Engineer: A loop arginine, touched by several binder residues, marks this site on a LytTR family DNA-binding domain-containing protein from Thermoanaerobacterium thermosaccharolyticum.

The target is: MKDCLIKRKFNDSSNIIEVRCGDDIKLINANDIYFIEANRKKTFFYTTYEDFLSNTSRSDVYKLLNKKIFFKTSRSYIVNLYKVYSIKSVNRTSLEISFRNKNKKAYLSKKLYYEFRNRLKDILNQPVEMKAN

The starting minibinder, 84 residues long, is: NPTLTIEEYFEEMKKQPLSAAEWKEFVLDEIDPDGDKEYDVEVISSTPPDSNYIVYGVLKAKDENGNETTYTVRYDGDEVIITQ

Predicted starting complex, target first:
């Protein structure tokens, strides 16, 4: 058994995932994740409370994430769509993603731009529930 | 420049050569789409955009075992064509 990721996700009231950081186990709420960056065989987590390194591959981490919320914006980045503040072009093939209240940037492959924009539009257009009181 | 839409920016950037990082990413997208592997990718040669904004590159990828593969890349701003 080479990694410590527990593959079970809790229900909607608990989005806790377990990740390995060296010998330590971290329990993190996926909703606190801004984005994840792969660099070789390491995975960097950029979150509300801290930024940290995990020894689990990006594709293994992606299996634990809700795909309605997280989008693979390139081979190197997985981005929480609810945290996106803005995007801007930075070269012929890439756009830069900025986040509210986070100084770190993620990147989006140009080939995924229209799919990414459509996903953001879907989030903004989700129905608002009417509640009787 | 500062007032361009994203789409207008994409059209203007067709006039620019690709950086080494952009060239390498084209090959890595094909051979390591999940970003989980270890490749050493080198740009052997590349061209600036022609009159139709097409660029060509030759790249070499070396895996963890030292196996080398050479790729030819053509990019027109929309499509990437990779051959070996």
């Amino acid at each position: 058994m080479k990694d410590c990721l527990i593959k079970r996700k809790f229900n909607d009231s608990s989005n806790i995932i377990e990740v390995r950081c060296g010998d330590d186990i971290k329990l993190i709420n996926a909703n606190d994740i801004y984005f994840i960056e792969a660099n070789r065989k390491k995975t960097f987590f950029y979150t509300t409370y801290e930024d940290f390194l995990s020894n689990t591959s990006r594709s293994d981490v992606y299996k634990l994430l809700n795909k309605k919320i997280f989008f693979k914006t390139s081979r190197s980045y997985i981005v929480n769509l609810y945290k996106v503040y803005s995007i801007k072009s930075v070269n012929r093939t890439s756009l830069e993603i900025s986040f509210r209240n986070k100084n770190k940037k993620a990147y989006l492959s140009k080939k995924l731009y229209y799919e990414f924009r459509n996903r953001l539009k879907d989030i903004l257009n989700q129905p608002v529930e009417m509640k009787a009181n | 420049n500062p007032t361009l839409t994203i789409e207008e920016y994409f059209e203007e950037m067709k006039k620019q050569p690709l950086s080494a990082a952009e060239w390498k990413e084209f090959v890595l997208d094909e051979i390591d789409p999940d970003g989980d592997k270890e490749y050493d990718v080198e740009v052997i040669s590349s061209t600036p955009p022609d009159s139709n904004y097409i660029v060509y590159g030759v790249l070499k990828a070396k895996d963890e075992n030292g196996n080398e593969t050479t790729y030819t890349v053509r990019y027109d701003g929309d499509e990437v064509i990779i051959t070996q």

Analyst: All structures and binding effects here are computed predictions, not experimental findings. Each mutant is made from, and compared with, the best design so far, called the reference.

Engineer: What about E22D with Y39F? Binder helix residue E22 touches target N91 and hydrogen-bonds to T93 and the R92 and T93 backbones; Y39 grazes target R40.

Analyst: The mutant ranks lower. D22 holds only target T93, while F39 still grazes R40. The shorter acid probably lacks reach, though neither edit is isolated.

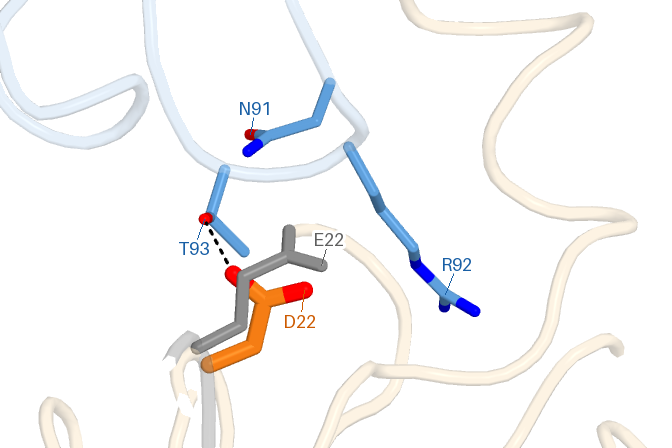
E22D beside target N91, R92 and T93, with the old side chain gray, the new orange and target residues blue. These views use one predicted model apiece and draw its polar contacts as dashes; some don't hold up in repeat predictions, and the text doesn't count them.

Engineer: And E22K, F26L and L28D, all in the second helix? F26 rests on target T93, and L28 on target R75.

Analyst: They are predicted to be severely damaging. No reliable pose emerges, so repulsion between K22 and target R92 is only a guess.

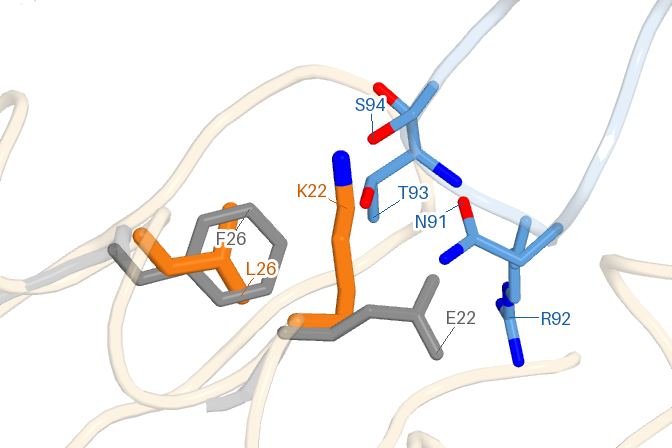
E22K and F26L overlaid on the earlier pose, with target N91, R92, T93 and S94.

Engineer: E38Y replaces a loop acid that touches target K41 and salt-bridges R40.

Analyst: It is predicted to impair binding. Y38 finds no lasting contact, suggesting the charge pairing matters.

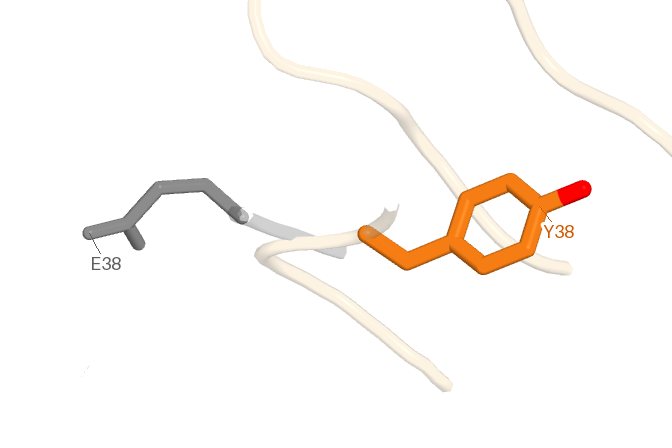
E38Y, with the old binder overlaid on the new pose.

Engineer: K62T changes a strand residue without stable target contact.

Analyst: It is predicted to be neutral, plausibly because T62 makes none either. The reference stays.

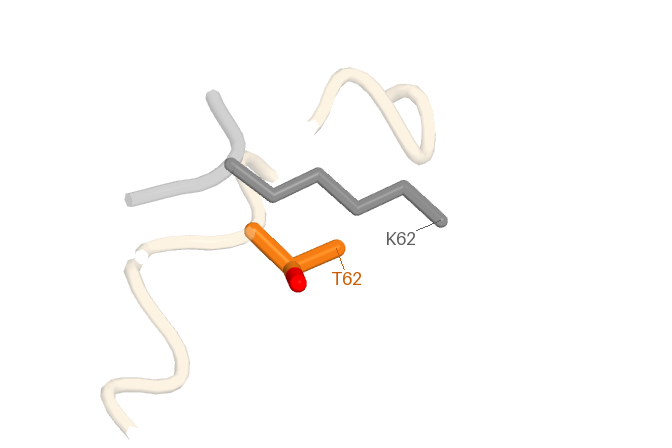
K62T, with no target residue nearby.

Engineer: G35N? This loop glycine skims target A38, R40, R58 and R75.

Analyst: The mutant ranks higher and becomes the reference. N35 hydrogen-bonds to target R75, S76 and the A38 backbone, likely anchoring the loop where glycine offers no side chain.

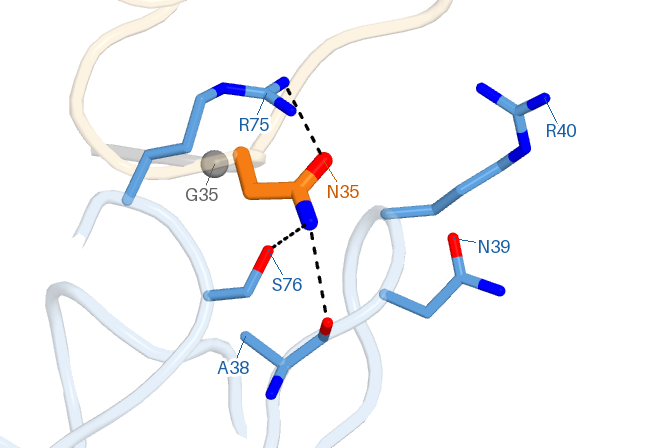
G35N among target A38, N39, R40, R75 and S76.

Engineer: P33R alters the same loop, where proline brushes target R58 and R75.

Analyst: The edit is predicted to be deleterious. R33 lands near target K111, and the positive charges presumably repel.

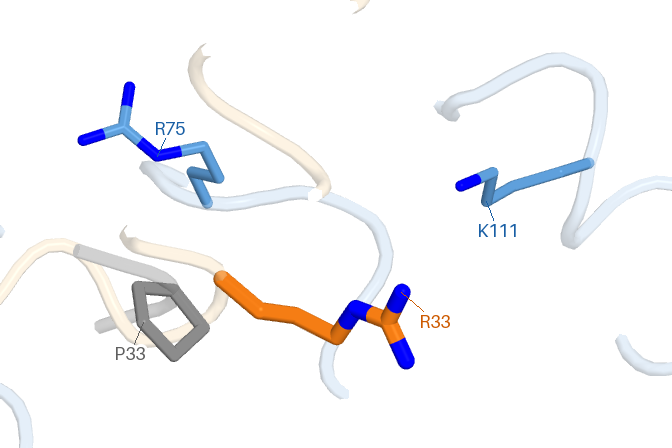
P33R with target R75 and K111.

Engineer: What of the helix edits E7L, Y9F and E25F? E7 and E25 salt-bridge target R117 and R75 respectively; Y9 lies against target S89, N91 and A132.

Analyst: This combination ranks lower. L7 grazes target Y114, F9 touches S89, V90 and N91, and F25 meets T93. Losing both salt bridges may be the cost.

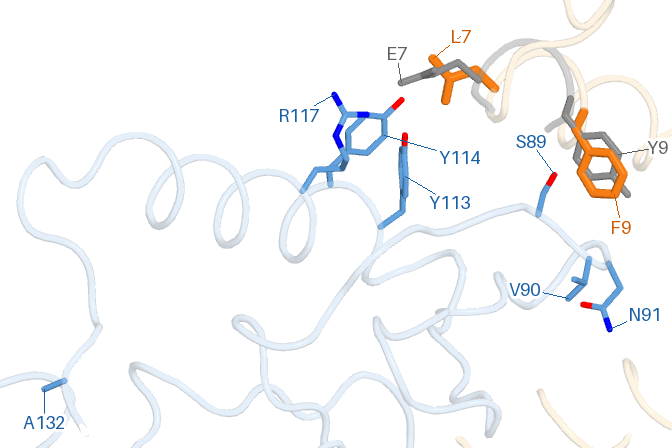
Y9F and E7L with target S89, V90, N91, Y114 and R117.

Engineer: F10L with S19G? Helix residue F10 sits against target L95 and K110; loop residue S19 has no steady partner.

Analyst: The pair is predicted to impair binding. L10 keeps target K110 but loses L95, and G19 stays unengaged, so leucine may underfill the ring's space.

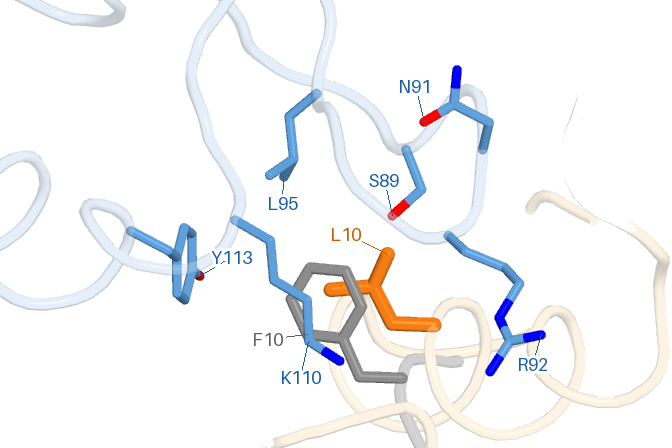
F10L with target R92, L95, K110 and Y113.

Engineer: I6Y with D36Y? Helix residue I6 nestles against target L95, Y113 and M130; loop residue D36 hydrogen-bonds to target S59.

Analyst: It ranks far lower, without a dependable pose. Crowding at position 6 or a lost hydrogen bond could contribute.

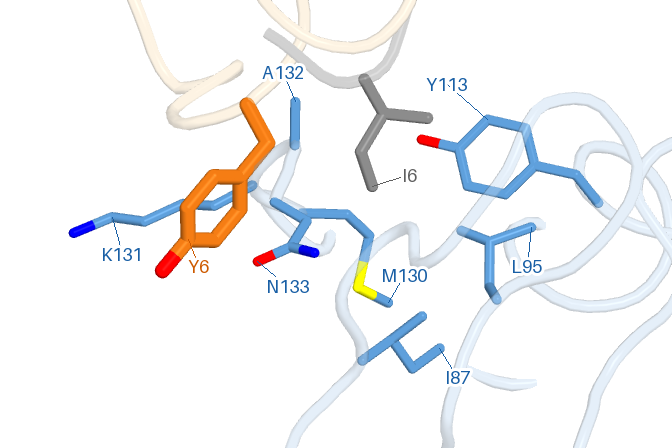
I6Y overlaid on the earlier pose, with target I87, L95, Y113 and M130.

Engineer: Consider Q16I, L18A and F26L. In the loop between the helices, Q16 has a backbone hydrogen bond to target R92 and L18 leans on it; F26 touches target T93.

Analyst: Together they are predicted to be beneficial, and all carry forward. Those contacts persist, while binder D78 gains a salt bridge to target K110 and E22 loses its hydrogen bonds to target T93. Alanine may give R92 room.

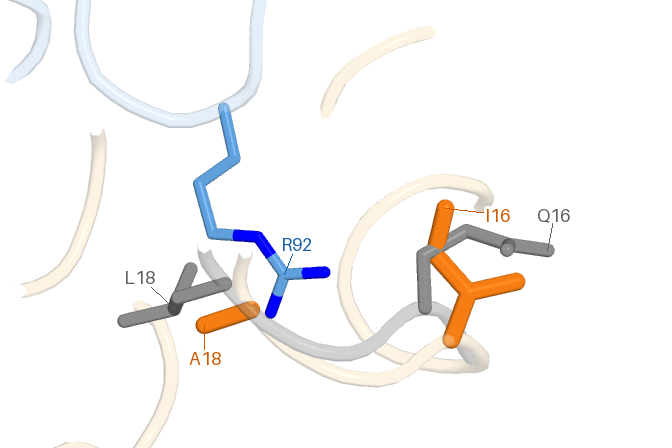
L18A and Q16I beside target R92.

Engineer: E7D, E22H and D36A? On the target, E7 now engages Y113, Y114 and R117, E22 salt-bridges R92, and D36 bonds to S59.

Analyst: The predicted effect is strongly deleterious. No trustworthy pose explains it, though three polar anchors change at once.

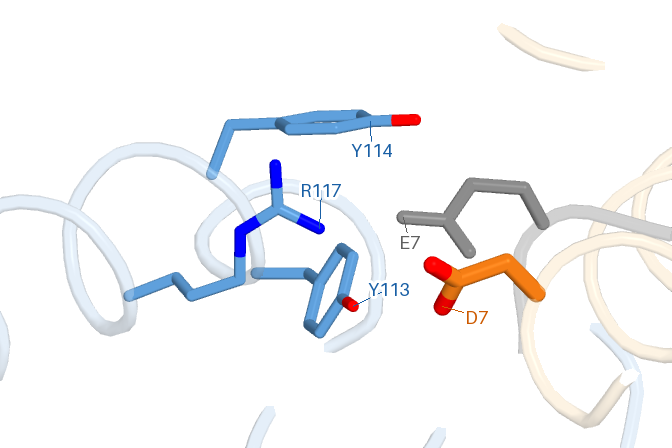
E7D overlaid on the earlier pose, with target Y113, Y114 and R117.

Engineer: M13D, I16Q and E22W all replace residues that hydrogen-bond to target R92.

Analyst: The mutant ranks far lower. D13 salt-bridges target R92 and K110, and Q16 keeps the backbone bond, but W22 touches only target T93. The new bridges apparently cannot replace E22's network.

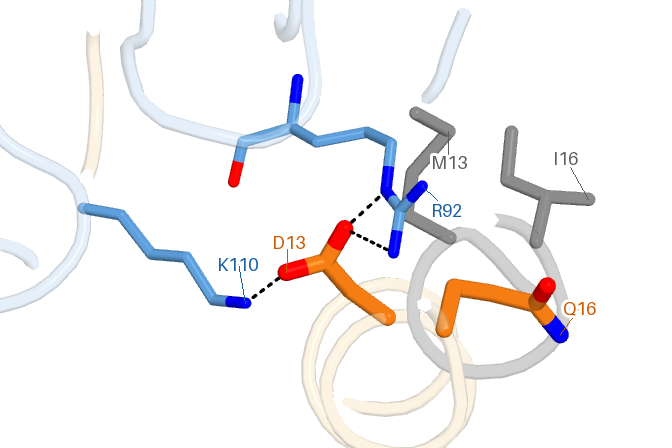
M13D and I16Q with target R92 and K110.

Engineer: How about E7L, A18Q and D29Q? E7 pairs with target R117, A18 touches target R92, and helix residue D29 pairs with target K111.

Analyst: They are predicted to impair binding greatly. L7 disengages, Q18 hydrogen-bonds to target R92, and Q29 meets target R75. The pose shifts, taking binder I6 off target L95 and Y113, perhaps through lost charges or added bulk.

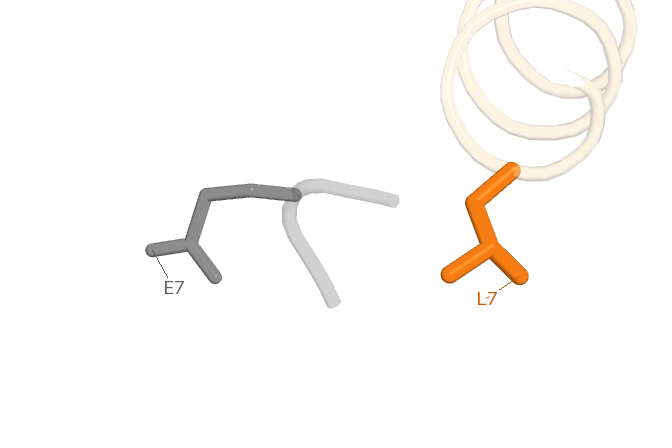
E7L, with the old binder overlaid on the new pose.

Engineer: I16M with E30Y? I16 has its backbone bond to target R92; helix residue E30 just reaches target K111.

Analyst: This pair ranks far lower. M16 keeps the bond and Y30 has no steady partner; the contacts don't explain so large a drop.

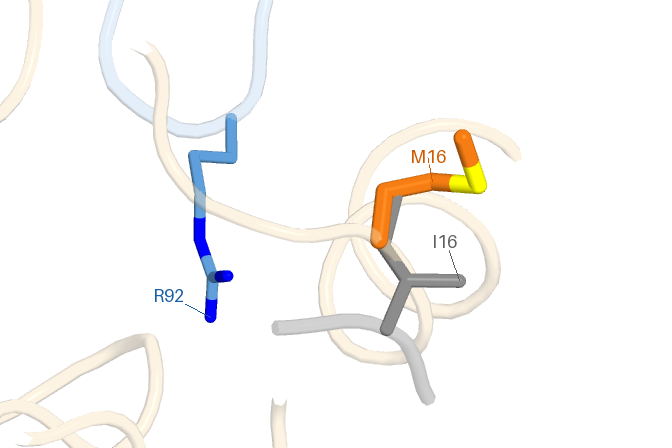
I16M beside target R92.

Engineer: A18L alone restores leucine where alanine touches target R92.

Analyst: It is predicted to be highly damaging. L18 still touches R92, but that arginine loses its contact with binder F10, backbone bond with P17 and salt bridge with E22. A small residue seems to let it settle among them.

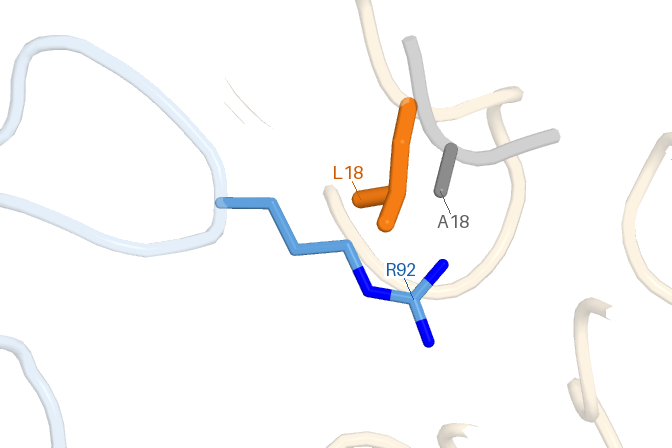
A18L beside target R92.

Engineer: D29E with E38D? These acids salt-bridge target K111 and R40 respectively.

Analyst: The pair is predicted to improve binding and joins the reference. E29 rests against target K111 and hydrogen-bonds to S109; D38 keeps its bridge. Extra reach at 29 may help, but the edits aren't separated.

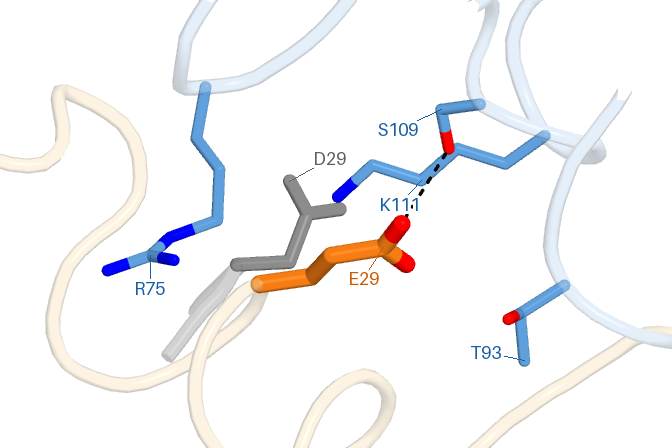
D29E with target R75, T93, S109 and K111.

Engineer: E22Q neutralizes the acid that grips target R92 by side chain and backbone.

Analyst: It ranks far lower. Q22 touches target N91 and T93 but loses R92. Since glutamine is similar in size, charge is the likely difference.

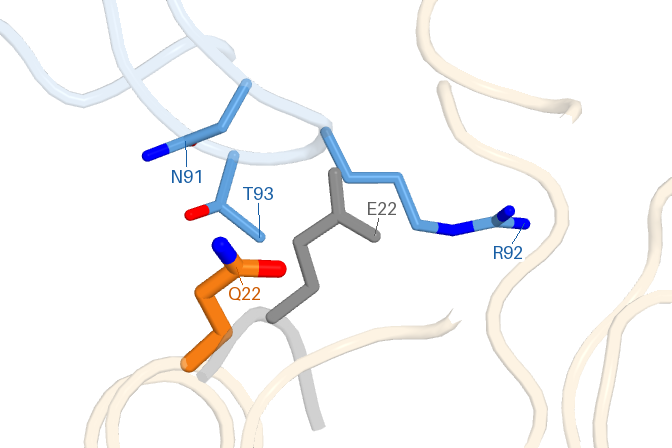
E22Q with target N91, R92 and T93.

Engineer: And E22A, trimming that side chain where it spans target N91 to T93?

Analyst: It is predicted to be strongly deleterious. A22 merely grazes target T93, consistent with a need for both charge and length.

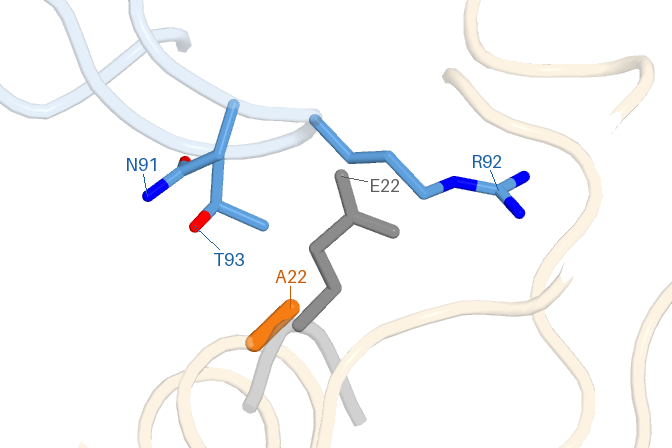
E22A with target N91, R92 and T93.

Engineer: Which design ranks highest overall?

Analyst: The one carrying Q16I, L18A, F26L, D29E, G35N and E38D. It ranks far higher than the start, with a confidently predicted interface.

Its sequence is: NPTLTIEEYFEEMKKIPASAAEWKELVLEEIDPDNDKDYDVEVISSTPPDSNYIVYGVLKAKDENGNETTYTVRYDGDEVIITQ

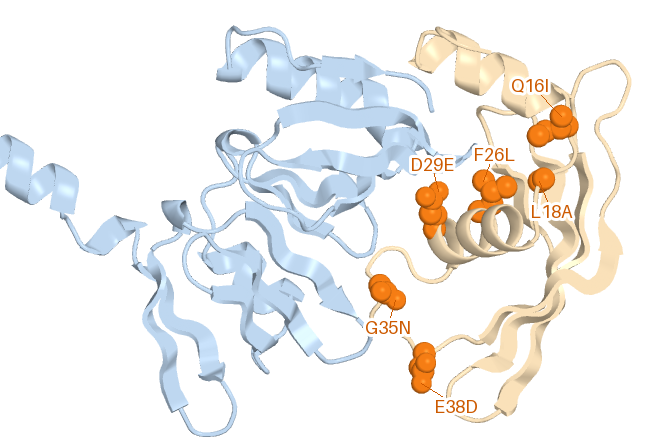
The final complex, target pale blue and binder pale orange, with changed side chains as orange spheres.

Engineer: What does this target want from a binder?

Analyst: Most clearly, the predictions favor glutamate at binder position 22 and a small residue at 18, cradling target R92. They also favor asparagine at 35, bonding to target A38, R75 and S76, and an acid at 38 facing target R40.

Combined edits suggest, less firmly, keeping hydrophobic I6 and F10 against target L95, and acids at 7, 25 and 29 facing target R117, R75 and K111. The predictions disfavor replacing binder E22, adding bulk at 18, placing positive charge at 33, and trading interface acids for hydrophobic residues on this basic surface.